Nanobody replacements against an Actinomadura SH3 domain-containing protein

The nanobody covers a patch of strands and loops where arginines and histidines mix with nonpolar side chains. The target is an SH3 domain-containing protein from Actinomadura, and the sequence may represent just one domain. All structures and binding effects here are inferred by computation, and none has been observed experimentally.

Target: MKTWQTAALAVPLITFSMLAPAQAEASQTARPRPVHTCRWNVIRVHDHHVLRVRTGPGRRFRVVGHLRHDARRVPGDCRKSRHGWVYLHRPKGWADGHFLRKVR

Starting nanobody: QVQLVESGGGLVQAGGSLRLSCAASGFTVSDALNYWYRQAPGKEREWVAAISPGGGSTRYADSVKGRFTISRDNAKNTVYLQMNSLKPEDTAVYYCNVLIPAPGDTSPEYWGQGTQVTVSA

Backbone model:
Amino acid sequence: MKTWQTAALAVPLITFSMLAPAQAEASQTARPRPVHTCRWNVIRVHDHHVLRVRTGPGRRFRVVGHLRHDARRVPGDCRKSRHGWVYLHRPKGWADGHFLRKVR
Amino acid sequence: QVQLVESGGGLVQAGGSLRLSCAASGFTVSDALNYWYRQAPGKEREWVAAISPGGGSTRYADSVKGRFTISRDNAKNTVYLQMNSLKPEDTAVYYCNVLIPAPGDTSPEYWGQGTQVTVSA
């Protein structure tokens, strides 16, 4: 049942703009400063679920995107926030680091 | 029990129009992120359109902008895809897809069975 595993079919960028197309940007003030771009694999997400990507590092922040349960090599900041969230670069936004494993 | 049932596909000549429907049960469509995807034979599935919870935002793939419109009828719990100015390249199985709100950091994802759209030259 893996007919959709062909390379790089991440959730489209469109999920980032679902909530507020022109005006919904940069309300995040707690984003850690990036040192380097790192790559992250999604882990611990059920195969009929997706991982939420949010406007800030916490569950109180609005959902702005999603990652497939088996997404690999997602670009993001190398450092987690104070509470273990990772800022991702594509899609742009924060995801709970419990569901992410840094890879080379 | 969540179900999504697509309908409205068929054969149409290039330049024509079709309206696809995605009838939902087991959740309220206005609470969810609703998408249309399509998959042509031998190709990867691609995203087509999205509508936000509450209906405030719609988004489209570049290949369909200006020709396709996603909409919702909350009374019928149904999401639509109006497809105008159809091209042979639009030939595909069209799927509706939903991400349902849930507590926590993951969202349940559901797919319909798909409806065939065939656009003849």
């Amino acid at each position: 049942m893996k007919t959709w595993q062909t390379a790089a079919l991440a959730v489209p960028l469109i999920t980032f703009s679902m909530l507020a197309p022109a005006q919904a940007e940069a309300s995040q003030t707690a984003r850690p400063r990036p040192v380097h771009t790192c790559r992250w694999n999604v882990i611990r997400v059920h195969d009929h679920h997706v991982l939420r990507v949010r406007t800030g590092p916490g569950r109180r922040f609005r959902v702005v995107g999603h990652l497939r349960h088996d997404a690999r090599r997602v670009p993001g900041d190398c450092r987690k926030s104070r509470h273990g969230w990772v800022y991702l670069h594509r899609p742009k936004g924060w995801a709970d680091g419990h569901f992410l494993r840094k890879v080379r | 029990q969540v179900q999504l049932v697509e309908s409205g596909g068929g054969l149409v000549q290039a330049g024509g129009s079709l309206r696809l429907s995605c009838a939902a049960s087991g959740f309220t469509v206005s609470d969810a992120l609703n998408y249309w995807y399509r998959q042509a034979p031998g190709k990867e599935r691609e995203w087509v359109a999205a509508i936000s919870p509450g209906g405030g935002s719609t988004r489209y793939a570049d290949s369909v902008k200006g020709r396709f419109t996603i909409s919702r009828d909350n009374a019928k719990n149904t999401v639509y895809l109006q497809m105008n100015s159809l091209k042979p390249e639009d030939t595909a199985v069209y799927y509706c897809n939903v991400l349902i709100p849930a507590p926590g950091d993951t969202s349940p994802e559901y797919w319909g069975q798909g409806t065939q759209v065939t656009v003849s030259a």

Numbering is sequential along each chain, without an antibody scheme. At the start, the binder's CDR3 runs alongside the target, with binder D105, S107 and E109 pairing backbone to backbone with target R52, V50 and H48. CDR1 and CDR2 rest on target M18. Each step makes replacements in the parent, the best design so far, and is compared with it.

Step 1. What do S57→W and R59→N do in the binder's CDR2? Prediction: The variant ranks worse. Binder S57 lies against target M18, while binder R59 only grazes that region. The variant cannot be placed reliably, so crowding by tryptophan is only a guess. The starting design remains the parent.

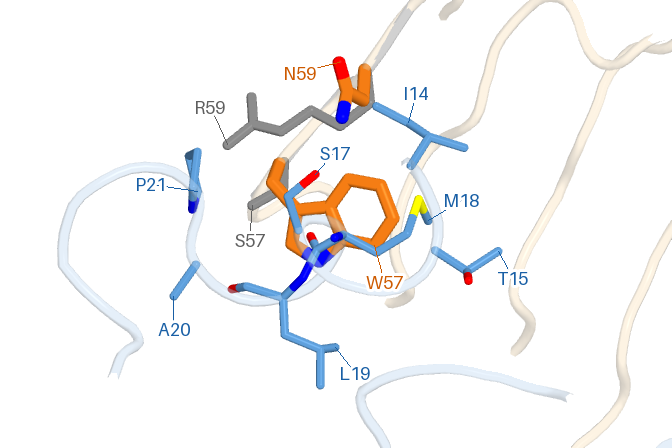
S57→W and R59→N laid onto the parent's pose near target I14, M18 and P21, with old side chains gray, new ones orange and target residues blue. Only one of the repeated predictions is pictured each time, with dashes for its possible hydrogen bonds; some don't hold up in repeat predictions, and the text doesn't count them.

Step 2. How does the binder fare with L33→H in CDR1 plus I100→N and S107→N in CDR3? Prediction: Binding is expected to be far weaker. In the parent, binder L33 touches target M18, binder I100 brushes target R52, and binder S107 hydrogen-bonds to target V50 and R52. No dependable pose emerges to show which replacement matters, and all are dropped.

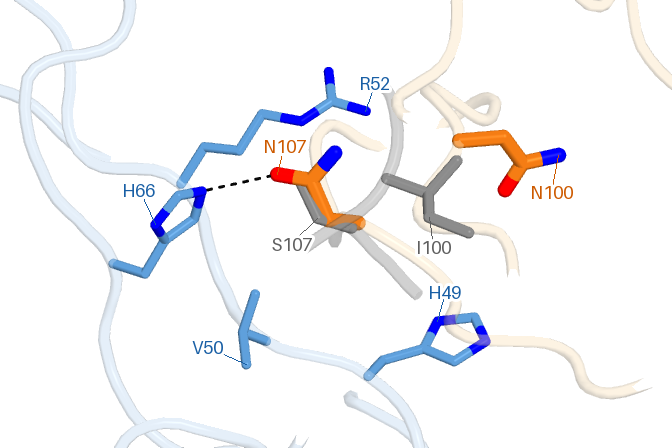
S107→N and I100→N with target H49, V50, R52 and H66.

Step 3. What follows from L33→Y, I51→F and G104→S? Prediction: The modelled interface deteriorates sharply. Binder L33 and, marginally, I51 meet target M18, while the backbone of binder G104 bonds to target R52 and R54. All three positions gain bulk, but the uncertain pose leaves the cause open. The parent stays.

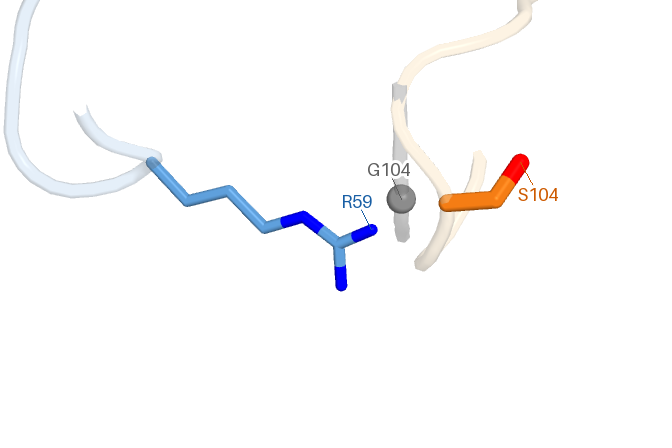
G104→S beside target R59.

Step 4. What is the effect of P108→K in CDR3? Prediction: The predicted effect is positive. Lysine rests on target H49 just as proline does, but the pose shifts. Binder D105 gains a salt bridge to target R52 and binder T106 a backbone hydrogen bond to it, while the bonds from binder A102 to target R52 and binder G104 to target R54 disappear. Removing proline's ring may let this parent's loop resettle. K108 is carried forward.

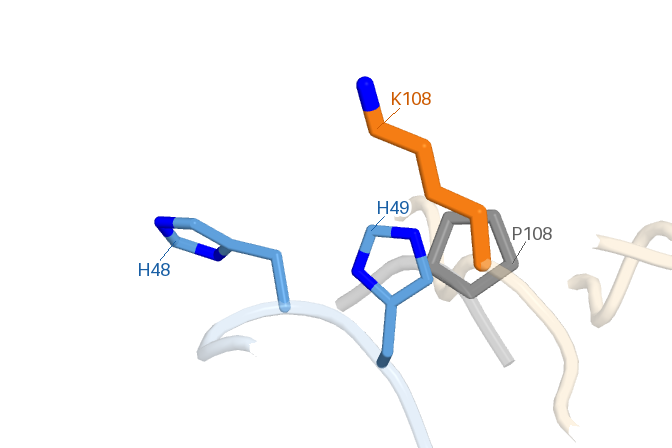
P108→K with target H48 and H49.

Step 5. What happens with G104→E in CDR3? Prediction: Predicted binding is reduced. In this parent, the glycine backbone hydrogen-bonds to target R52 and R59. Glutamate reaches target F99 but loses both bonds, suggesting that glycine's backbone freedom is worth more here than another acid near the arginines. G104 stays.

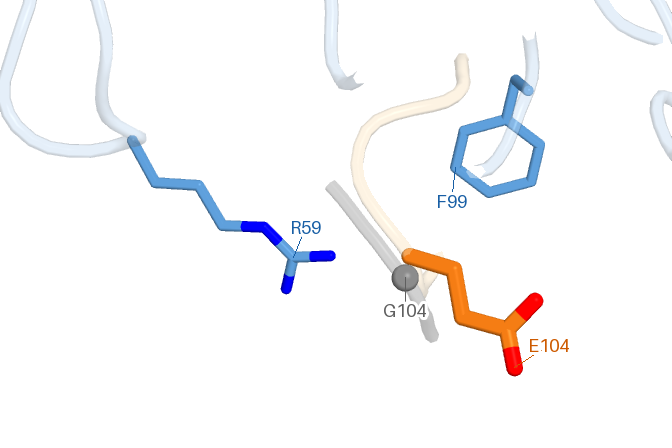
G104→E with target R59 and F99.

Step 6. And the neighboring D105→F? Prediction: It ranks far worse. The aspartate forms salt bridges with target R52 and R54 and touches target W85. Phenylalanine cannot pair with those charges, which probably explains why no convincing pose is found. The replacement is discarded.

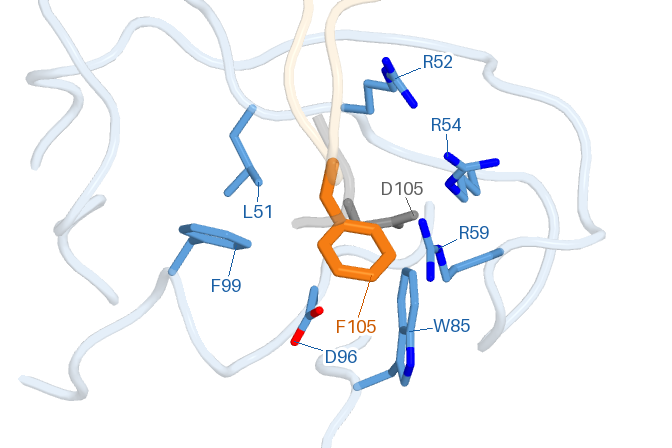
D105→F among target R52, R54, R59, W85 and F99.

Step 7. What comes of pairing L99→A with K108→P in CDR3? Prediction: Predicted binding is much weaker. Alanine keeps leucine's contact with target H66 but loses target V50, and proline still meets target H49. Binder L33 and Y35 gain contacts with target H66, yet the bonds to target R52 acquired in step 4 vanish. That reversal suggests a part for proline, though the two replacements are not separated. Neither is kept.

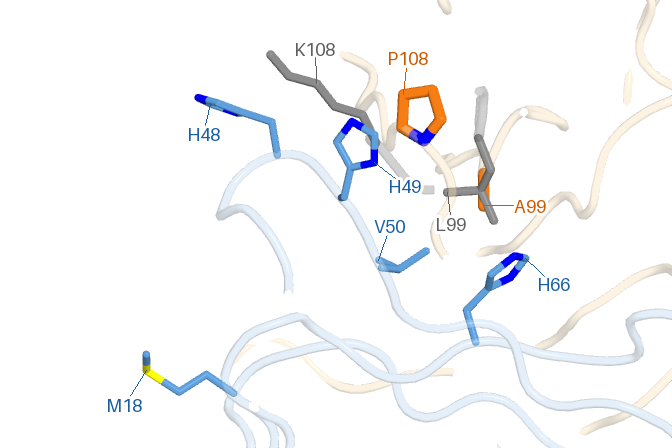
L99→A and K108→P with target H48, H49, V50 and H66.

Step 8. How does S107→D affect CDR3? Prediction: The modelled interface improves. Aspartate preserves serine's backbone pairing with target V50 and adds a salt bridge to target R52 and a hydrogen bond to target H66. Binder D105 and T106 give up their recently gained bonds to target R52, so the arginine effectively changes partners. An acid that engages both arginine and histidine seems well suited here, and D107 joins the parent.

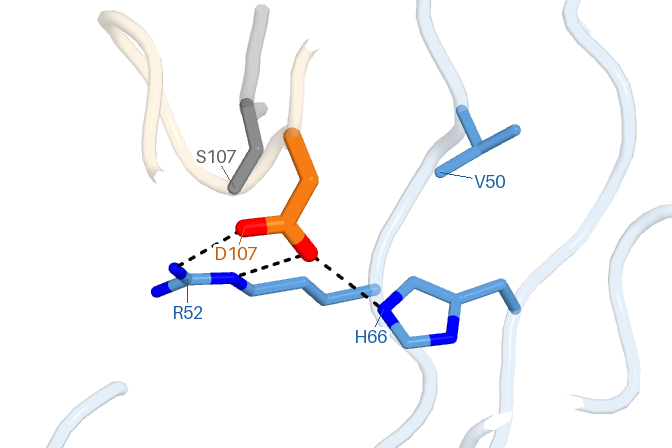
S107→D with target V50, R52 and H66.

Step 9. What about L33→Y, L99→A and D105→E together? Prediction: Predicted binding is improved. Tyrosine lies against target V63 and H66, where leucine scarcely reaches the latter. Alanine again loses target V50. The longer acid at binder position 105 keeps the salt bridge to target R54 and adds one to target R59. As the pose shifts, binder Y35 hydrogen-bonds to target H66, and the backbones of binder A102 and G104 bond to target R52. No single replacement can be credited, and two of them also occur in earlier losing combinations, so context may matter. All three are carried forward.

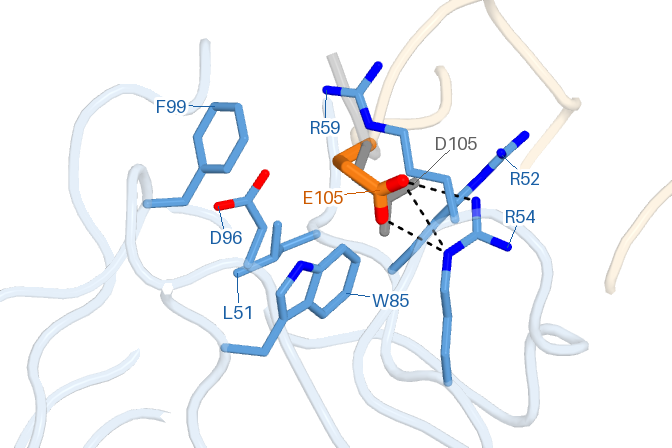
D105→E among target R52, R54, R59, W85 and F99.

Step 10. What does T106→S do in CDR3? Prediction: Predicted binding is essentially unchanged. Serine retains the hydrogen bond to target H49 but gives up threonine's nonpolar contacts with target V45, L51 and F99. These apparently contribute little. The parent keeps T106.

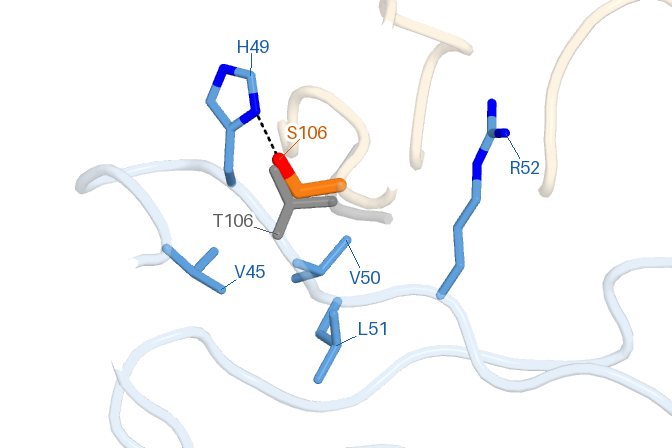
T106→S with target V45, H49 and L51, the parent laid onto the new pose.

Step 11. How do S52→L in CDR2 and A102→Y in CDR3 play out? Prediction: The pair ranks better. Serine has no stable partner, whereas leucine meets target V64. Tyrosine adds contact with target H49 and keeps alanine's backbone bond to target R52. Binder T106 loses touch with target F99, and binder K108 with target H48. The newly covered surface may explain the gain, without showing which replacement supplies it. Both enter the parent.

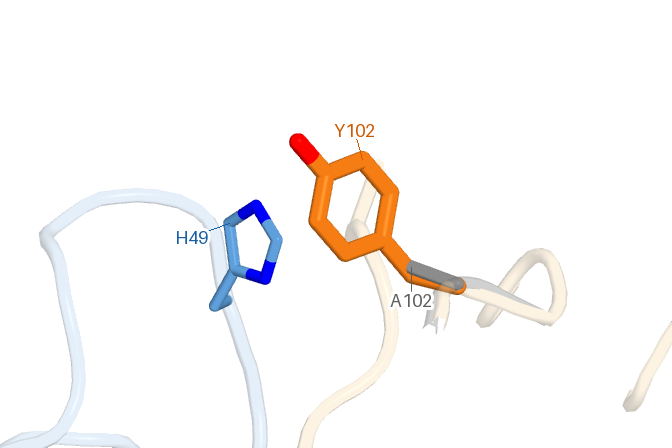
A102→Y beside target H49, the parent laid onto the new pose.

Step 12. What does T106→S do in this new parent? Prediction: The predicted effect is again neutral. Contacts with target V45 and L51 go, while the hydrogen bond to target H49 persists. Threonine's methyl group appears dispensable in both settings, and the parent is retained.

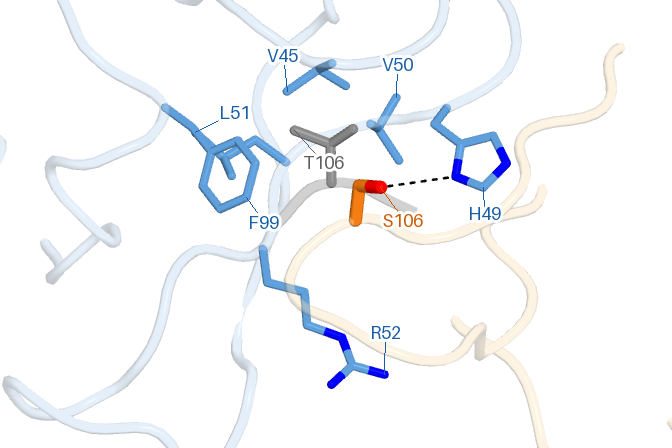
T106→S with target V45, H49, L51 and F99.

Step 13. What results from E105→D with D107→Y? Prediction: Predicted binding is greatly reduced. Binder E105 bridges target R54 and R59, and binder D107 engages target R52 and H66. The variant shortens one acid, swaps the other for a bulky neutral ring, and has no trustworthy pose. Earlier parents accommodate D105, making tyrosine the likelier cause, though this is not isolated. Both parent acids stay.

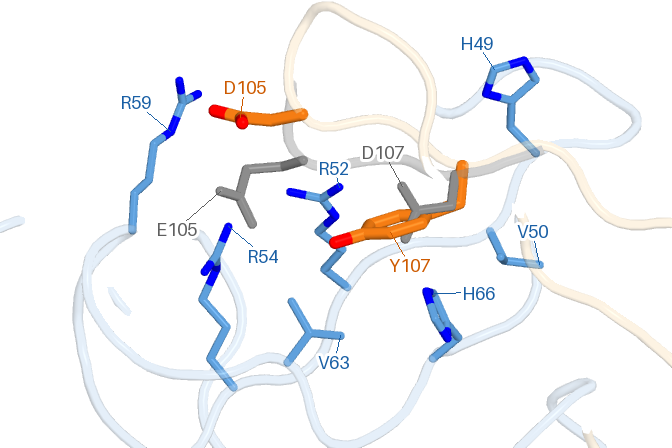
E105→D and D107→Y laid onto the parent's pose near target R52, R54, R59 and H66.

Step 14. What does the charge reversal R59→E do in the binder's CDR2? Prediction: It ranks about level with the parent. Binder R59 sits near the like charge of target R62, while glutamate touches target P12 in a shifted pose and forms no salt bridge. The apparent repulsion seems to cost little. The replacement is not adopted.

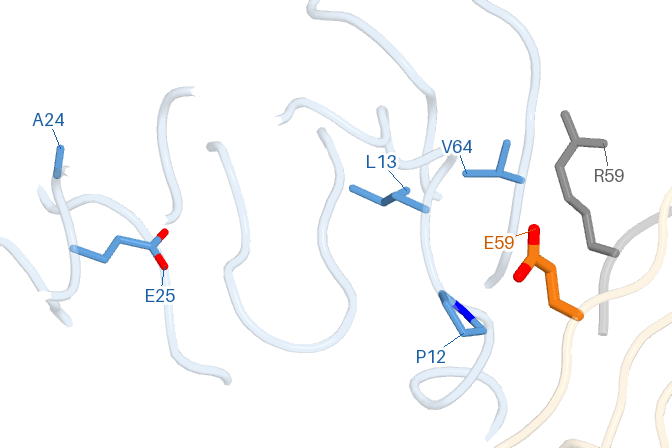
Binder R59→E with target P12, L13 and V64.

Step 15. How does Y102→M compare? Prediction: The modelled interface holds steady. Methionine loses the ring's contact with target H49 but retains the backbone bond to target R52, and binder T106 regains target F99. An aromatic side chain looks optional here, though the parent keeps it.

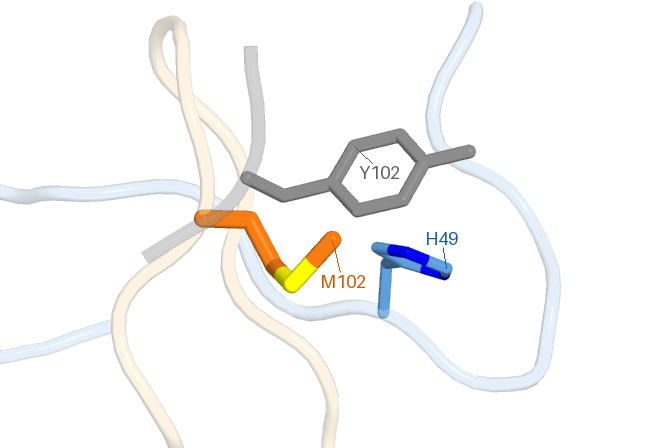
Y102→M beside target H49.

Step 16. What about R59→L in the binder? Prediction: Predicted binding is about the same. Leucine removes the positive charge near target R62 and only skims target A22 and V64. With positive, negative and nonpolar side chains ranking alike, this position appears peripheral. The parent stands.

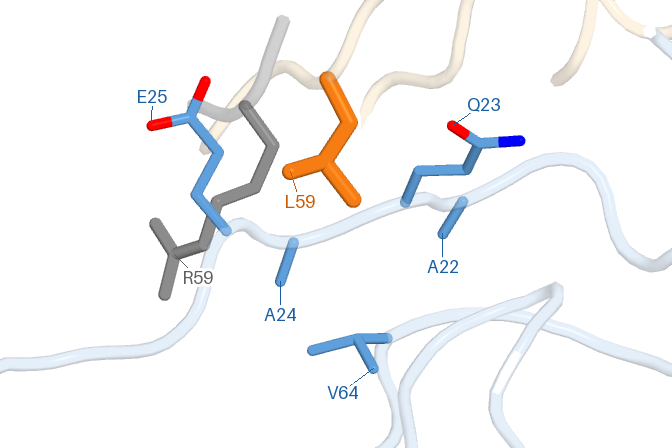
Binder R59→L with target A22, Q23 and V64.

Step 17. What happens when Y102→A accompanies K108→P? Prediction: The ranking hardly moves. Alanine loses target H49 but keeps the backbone bond to target R52, and proline takes over lysine's contact with target H49. Binder E105 and T106 pick up target W85 and F99, respectively. The benefit of K108 in step 4 may depend on context, perhaps fading once D107 holds target R52. Neither replacement is adopted.

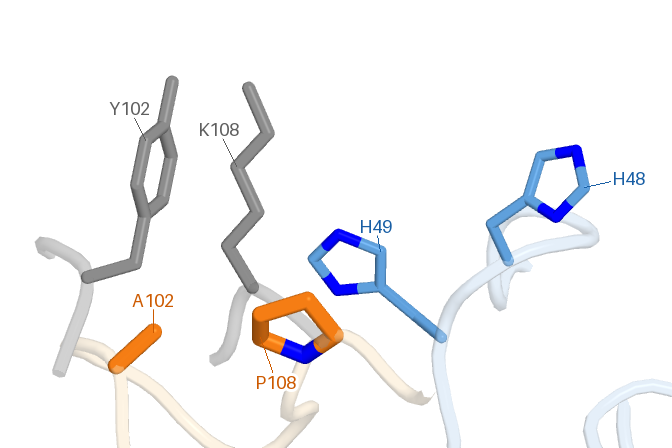
Y102→A and K108→P with target H48 and H49.

Step 18. And when Y102→A accompanies D107→S? Prediction: The predicted effect is strongly negative. Alanine behaves as in step 17. Serine keeps the backbone pairing with target V50 and hydrogen-bonds to target R52 and H66, but cannot form a salt bridge. Binder E105 also loses close packing with target R59. Since Y102→A is tolerated in step 17 and D107 helps alone in step 8, the lost charge is the probable cause. The parent stays.

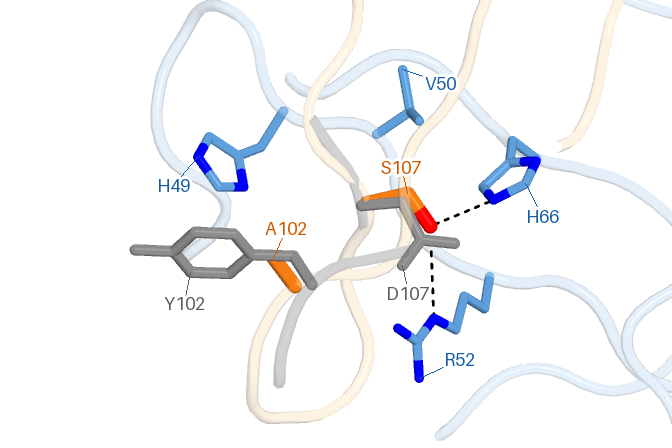
Y102→A and D107→S with target H49, V50, R52 and H66.

The best design overall is the one from step 11, carrying L33→Y, S52→L, L99→A, A102→Y, D105→E, S107→D and P108→K. It ranks far better than the start, and its interface is predicted with confidence.

Final nanobody: QVQLVESGGGLVQAGGSLRLSCAASGFTVSDAYNYWYRQAPGKEREWVAAILPGGGSTRYADSVKGRFTISRDNAKNTVYLQMNSLKPEDTAVYYCNVAIPYPGETDKEYWGQGTQVTVSA

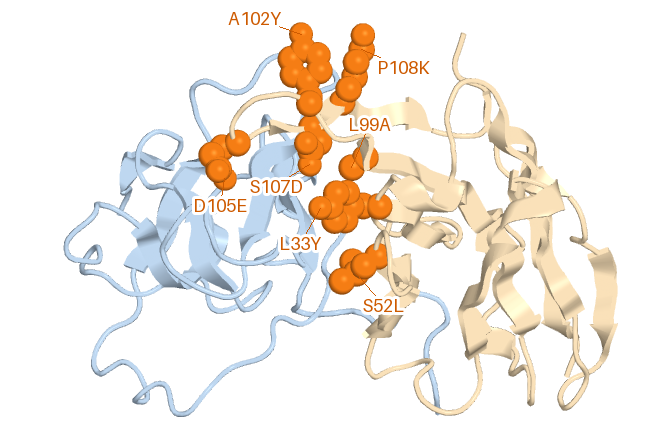
The final complex, with the target pale blue, the binder pale orange and side chains that differ from the start as orange spheres.

What does this target want from a binder? The predictions favor a CDR3 whose backbone pairs with target H48, V50 and R52, presenting two acids: binder E105 toward target R54 and R59, and binder D107 toward target R52 and H66. They also favor glycine at binder position 104 and accept either threonine or serine at 106. Binder Y33 and L52 cover target V63, H66 and V64, with A99 beside the histidine, although these are supported only in combination. Binder positions 59 and 102 tolerate varied side chains, and the preference for lysine over proline at 108 depends on the parent. The predictions weigh most clearly against neutralizing either acid, whether with an aromatic ring or, at 107, even with a serine that preserves the hydrogen bonds.